Binder variants against dTDP-glucose 4,6-dehydratase

The target was dTDP-glucose 4,6-dehydratase from Gammaproteobacteria.

Target sequence: MKFLITGGAGFIGSAVIRHIIAHTSDTVINVDKLSYAGNLESLTLVESSSRYHFEQVDICDRQELDRLFAFYQPDVVMHLAAESHVDRSIDGPADFIQTNIIGTYALLEASRAYWNELNLERKGRFRFHHISTDESMAT

Starting minibinder sequence: DNVEFSEIERLVEIASIAIVEGIRERYGVHDIHVRFRPASEEDPIAVLTITITVDGRERRVTVPSFNFRRLR

This is the structural model for those sequences.
């Protein structure tokens, strides 16, 4: 399968990518805009794999999302909040809201548009996973 | 039907193992509980929940998963 993974430079996302590349034969497209805390240090070991691809794209950029979907033809989208750790160290809550809420909505819209053009077999297999950390975990 | 359940189980297994490994790398070895609630006629969203206990406090990762075909 082909996994399109957003936020793959973050803590959970990089663990998911490392696992898929190390323990499966599947392909990963890592999509991240690499803001302040989103860096690729945790992915150094997988960067040489022919099954790993990195795209520096802001998920708010619909034209770039459409390009990625058309080019890679993913079977699965795994959406992780790319800036969850970074937003704690950034000054404005506006950047957090704009990236996490607006970006999630943009990704859902692009994914639905891509899905609508798939044949029936691929439509039936396509899945969207939203990976979120519950804030109640901190209490 | 059978293909959909089989694919969900594989994806849940991948996500569970990968997230658990990432948690162990960051926080060390802890009590980890994995729960999966499959999609149903009443709720088309399947949910994977991973609960860990760190220093007596629960931490939770929740992974809703769906196919657009079952949404409206």

All structures and effects on binding were computed rather than measured.

The first trial swapped F to N at position 68, in a binder loop where the phenyl ring lay against target S111, R112, W115 and F126. Predicted binding was far weaker, and the starting design remained the parent sequence. The variant could not be placed reliably on the target, probably because a small polar amide could not replace a ring in this partly aromatic patch.

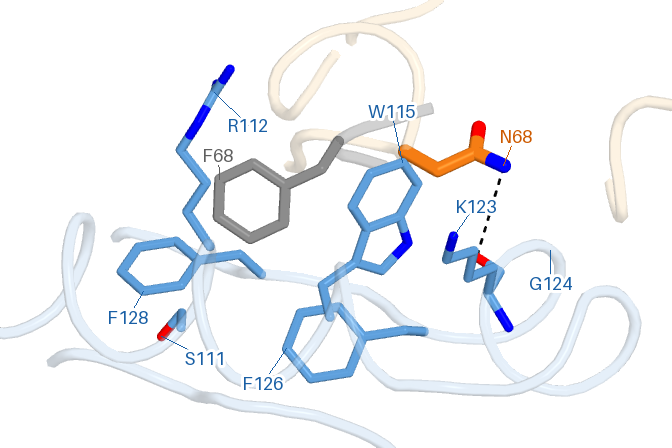
F to N at position 68 beside target S111, R112, W115 and F126, with the old side chain gray, the new one orange and target residues blue. In every panel, a dashed line is a polar contact in that particular model; the description keeps to bonds found in a majority of the models.

In the binder helix, the second trial changed I to L at position 14, which had touched target I20. Predicted binding was about the same, and the swap was not kept. Leucine reached target F3 and H19 as well as I20, suggesting that either aliphatic side chain served this surface adequately.

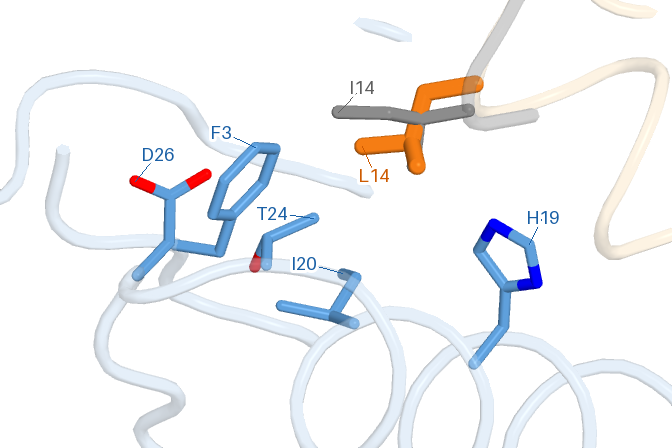
I to L at position 14, with target F3, H19 and I20.

Trial 3 swapped E to N at position 21, where the helix had formed a hydrogen bond with target H19. There was little change in predicted binding, so glutamate stayed. The shorter asparagine made no consistent contact, while binder V61 gained one with target I12. The bond to H19 appeared dispensable.

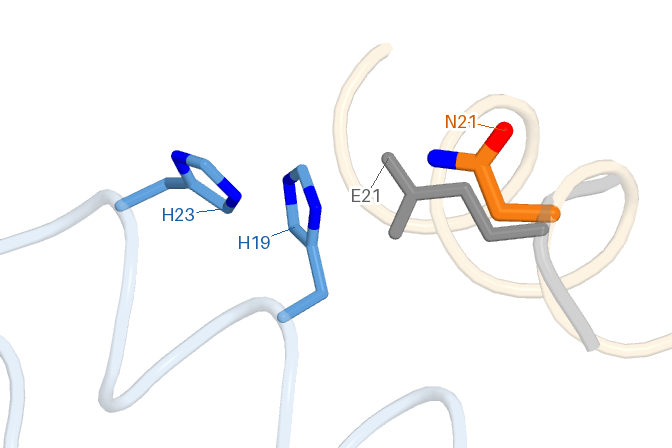
E to N at position 21, with target H19 and H23.

Trial 4 changed T to L at position 62, in the binder's third strand, whose backbone paired there with target S132. Predicted binding weakened, and the swap was dropped. No dependable bound structure emerged. Because β-branched threonine favors an extended backbone, leucine may have supported the strand pairing less well.

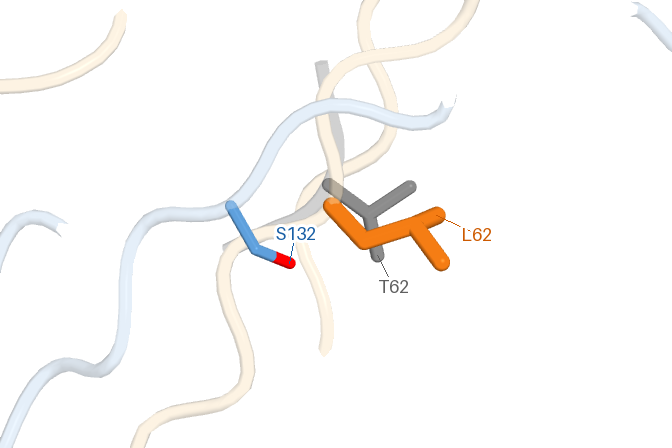
T to L at position 62, with target S132.

Further along that strand, trial 5 swapped F to S at position 66. The phenylalanine had rested against target F128 and paired with its backbone. The variant had much weaker predicted binding and was discarded. Its position on the target was uncertain, but since serine can form the same backbone bonds, loss of the large hydrophobic ring was the likely cause.

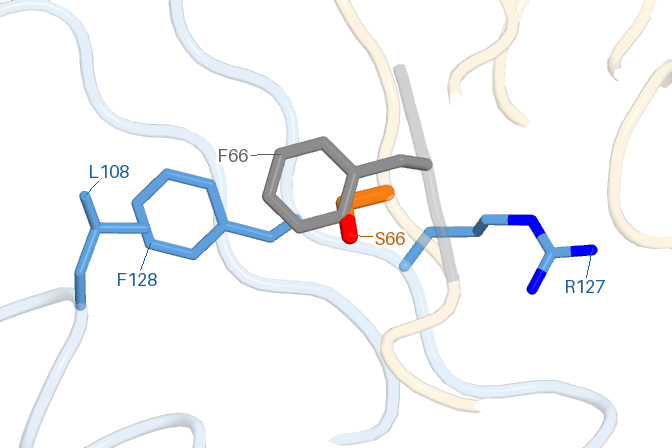
F to S at position 66, with target L108, R127 and F128.

Trial 6 changed E to F at position 7, a binder loop residue with no persistent target contact. Predicted binding was weaker, and the parent sequence stood. The variant yielded no reliable complex, and contacts did not explain the result. Removing a negative charge near target R125 and R127 may have contributed.

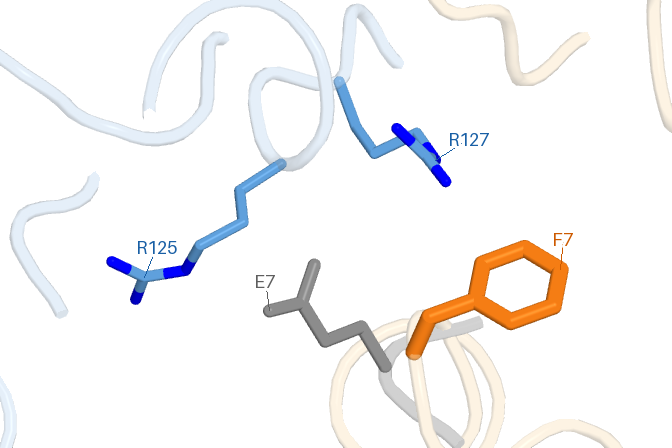
E to F at position 7, with target R125 and R127.

In trial 7, the swap was V to A at position 61, a strand residue that only grazed target I12, I131, S132 and T133. Predicted binding became far weaker, so valine was retained. No trustworthy bound arrangement was found. Given its light contacts, valine may have mattered more for holding the binder strand in shape.

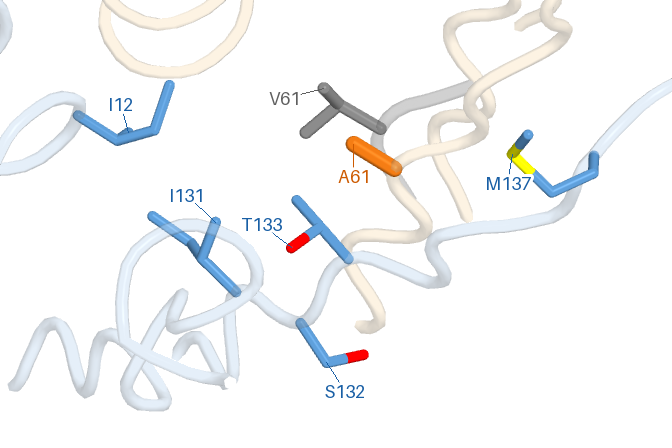
V to A at position 61, with target I12, I131, S132 and T133.

Trial 8 swapped E to P at position 58, earlier in the same strand, where glutamate brushed target S136, M137 and A138. Predicted binding held level, and the swap was not adopted. Proline settled against target M137, while binder E21 lost its hydrogen bond to target H19. Proline was perhaps tolerated because this position lay outside the stretch paired with the target.

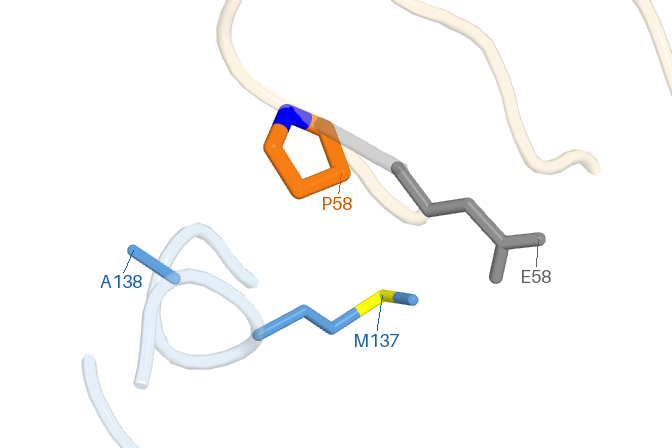
E to P at position 58, with target M137 and A138.

Trial 9 changed L to S at position 11, a helix residue in contact with target M1, F3, V76 and R127. Predicted binding was far stronger, and this variant became the parent sequence. Serine still touched target F3 and V76, and now also met H129 and formed a hydrogen bond with it. Binder R10, I14 and I19 gained contacts with target M1, F3 and I12, respectively, although binder S65 lost its bonding to target R127. The small hydroxyl side chain probably gave the histidine a polar partner while letting the helix sit more snugly.

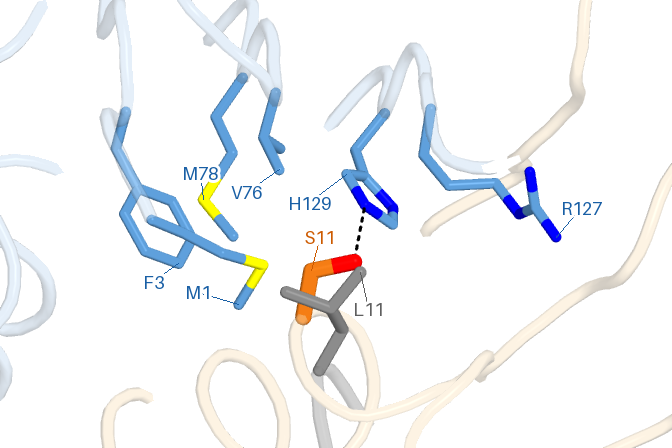
L to S at position 11, with target M1, F3, V76, R127 and H129.

On this background, trial 10 swapped R to K at position 60, where the binder strand paired with the backbone of target D134. Predicted binding scarcely moved, and arginine stayed. Lysine preserved the pairing and added hydrogen bonding from its own backbone to D134. These main-chain contacts suggested that the side chain mattered little.

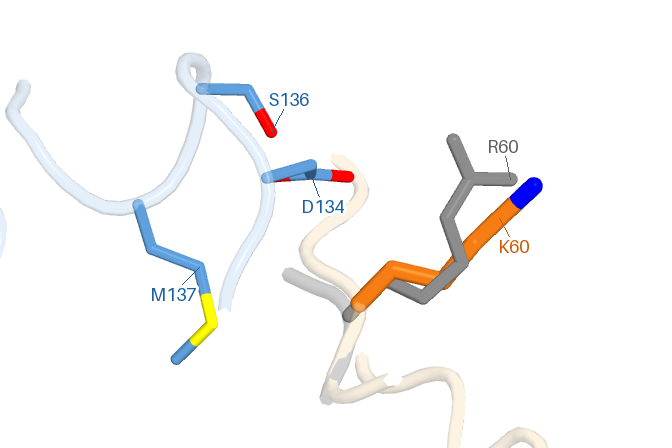
R to K at position 60, with target D134, S136 and M137.

Trial 11 changed F to W at position 66, which in the parent sequence lay against target L108 and F128 and paired with the F128 backbone. The two sequences were comparable in predicted binding, so phenylalanine was kept. Tryptophan maintained those contacts and extended to target H130. Together with the serine result, this implied that an aromatic ring was useful but extra size added little.

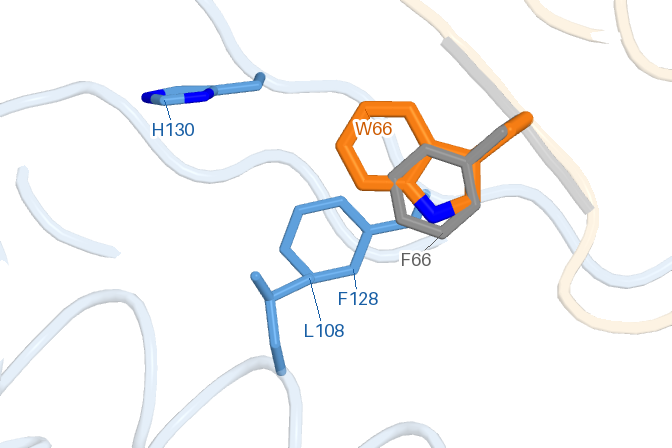
F to W at position 66, with target L108, F128 and H130.

Trial 12 swapped R to I at position 60, again replacing the backbone partner of target D134. Predicted binding was essentially unchanged, and the swap was set aside. Isoleucine only skimmed target S132, T133, D134 and M137, without steady backbone pairing. Neither that pairing nor a positive charge seemed essential here.

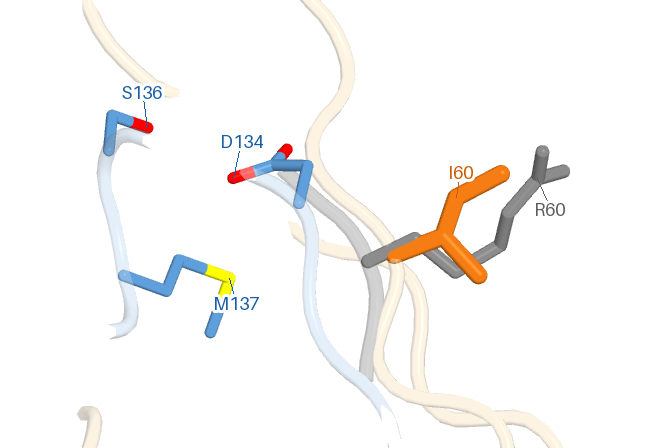
R to I at position 60, with target D134, S136 and M137.

Trial 13 changed P to E at position 64, a strand residue that leaned on target H130 and paired with its backbone. The swap strengthened predicted binding and joined S11 in the parent sequence. Glutamate kept the pairing and formed a side-chain hydrogen bond to H130, while binder T62 lost part of its bonding to target S132. The gain may have come from the new polar contact, from removing proline's constraint on the strand, or from both.

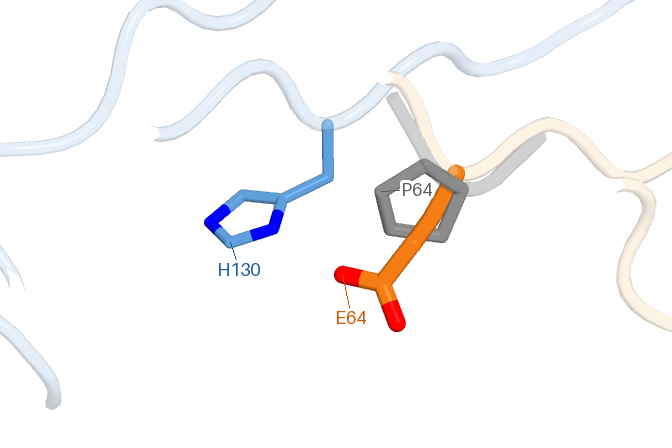
P to E at position 64, with target H130.

In trial 14, the swap was I to D at position 8. This loop isoleucine had touched target R127 in the starting design but had no consistent contact in the parent sequence. Predicted binding was stronger, and D8 was carried forward with S11 and E64. Aspartate made only glancing contact with R127. Binder S65 regained a hydrogen bond to that arginine, binder E9 lost its contact and salt bridge with it, and binder S11 sat less closely against target H129. These shifts did not clearly explain the gain, though a carboxylate plausibly suited the positive surroundings better than isoleucine.

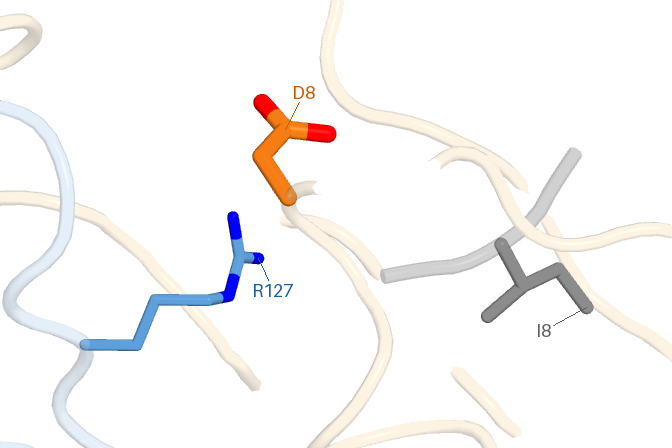
I to D at position 8 near target R127, with the old binder laid onto the new pose.

Trial 15 swapped R to V at position 72, the binder's C-terminal residue, which had no lasting contact with the target. Predicted binding remained similar, and the parent sequence was retained. Valine also stayed clear of the target, which probably explained why the change in charge had so little effect.

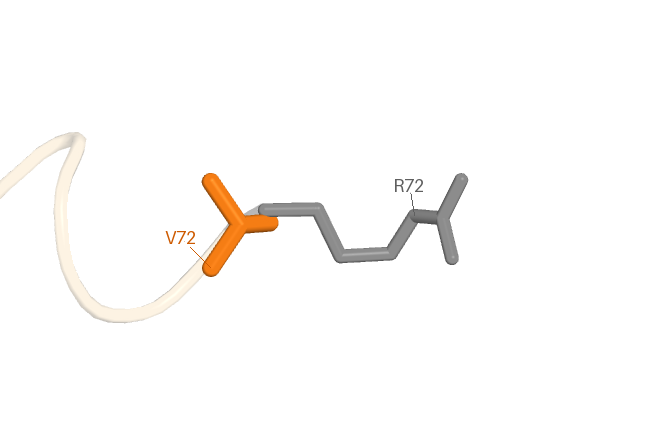
R to V at position 72, with no target residue close enough to be drawn.

Trial 16 changed A to W at position 15, where the helix only lightly touched target M78. Far weaker predicted binding followed, and alanine was kept. In the model, tryptophan contacted target F3, V16, I20, M78 and H129 and formed a hydrogen bond with H129. Binder G56 and R60 also gained interactions with target A138 and D134, respectively. The added contacts did not account for the loss, but the bulky indole may have crowded a place where the helix needed a close approach.

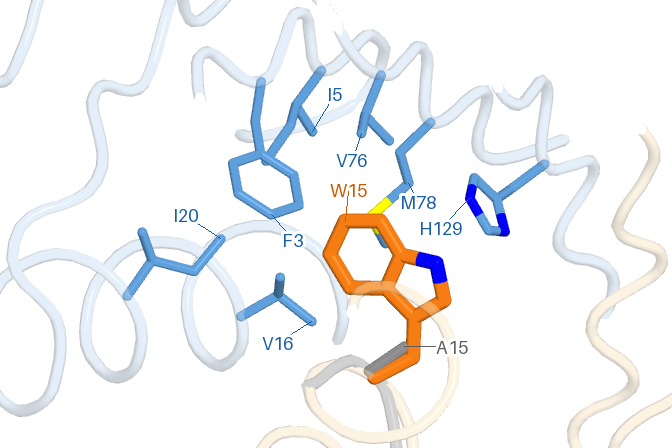
A to W at position 15, with target F3, V16, I20, M78 and H129.

Trial 17 swapped G to D at position 22, a helix residue in marginal contact with target F11 and A15. It made no appreciable difference to predicted binding and was not kept. Aspartate rested against target A15, and binder G56 and R57 gained contacts with target A138 and M137. Meanwhile, binder E25 lost its salt bridge to target R18, and binder Y27 parted from target F11. These gains and losses may have offset each other.

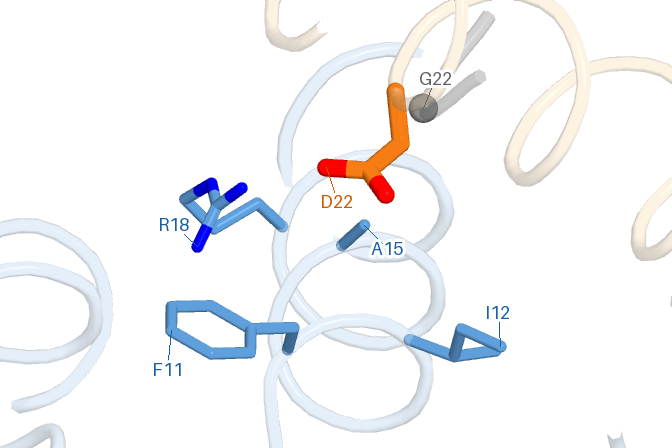
G to D at position 22, with target F11, I12, A15 and R18.

The best design combined I to D at position 8, L to S at position 11 and P to E at position 64. Its predicted binding was far stronger than that of the starting design, and its interface was modelled with confidence.

Final sequence: DNVEFSEDERSVEIASIAIVEGIRERYGVHDIHVRFRPASEEDPIAVLTITITVDGRERRVTVESFNFRRLR

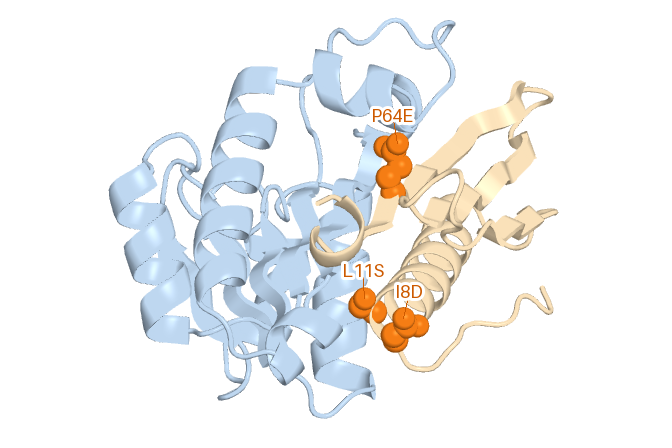
The whole final complex, with the target pale blue, the binder pale orange and the side chains that differ from the start as orange spheres.

Overall, the predictions favored a binder that paired a strand with target residues 128 to 134 and laid a helix across target F3, I12, V16, H19 and I20. Along the strand, they favored β-branched V61 and T62, glutamate at position 64 facing target H130, and F or W at position 66 against target L108 and F128. In the following loop, they favored the aromatic F68 beside target W115 and F126. The helix did best with a small polar serine at position 11 for target H129, I or L at position 14, and a compact alanine at position 15. Acidic residues were preferred at binder positions 7 and 8, near target R127.

Binder positions 21, 22, 58, 60 and 72 tolerated the swaps tried without clear benefit. The predictions argued against small polar residues at positions 66 and 68, alanine at 61, leucine at 11 or 62, and bulky aromatics at 7 or 15, even where the extra bulk added contacts.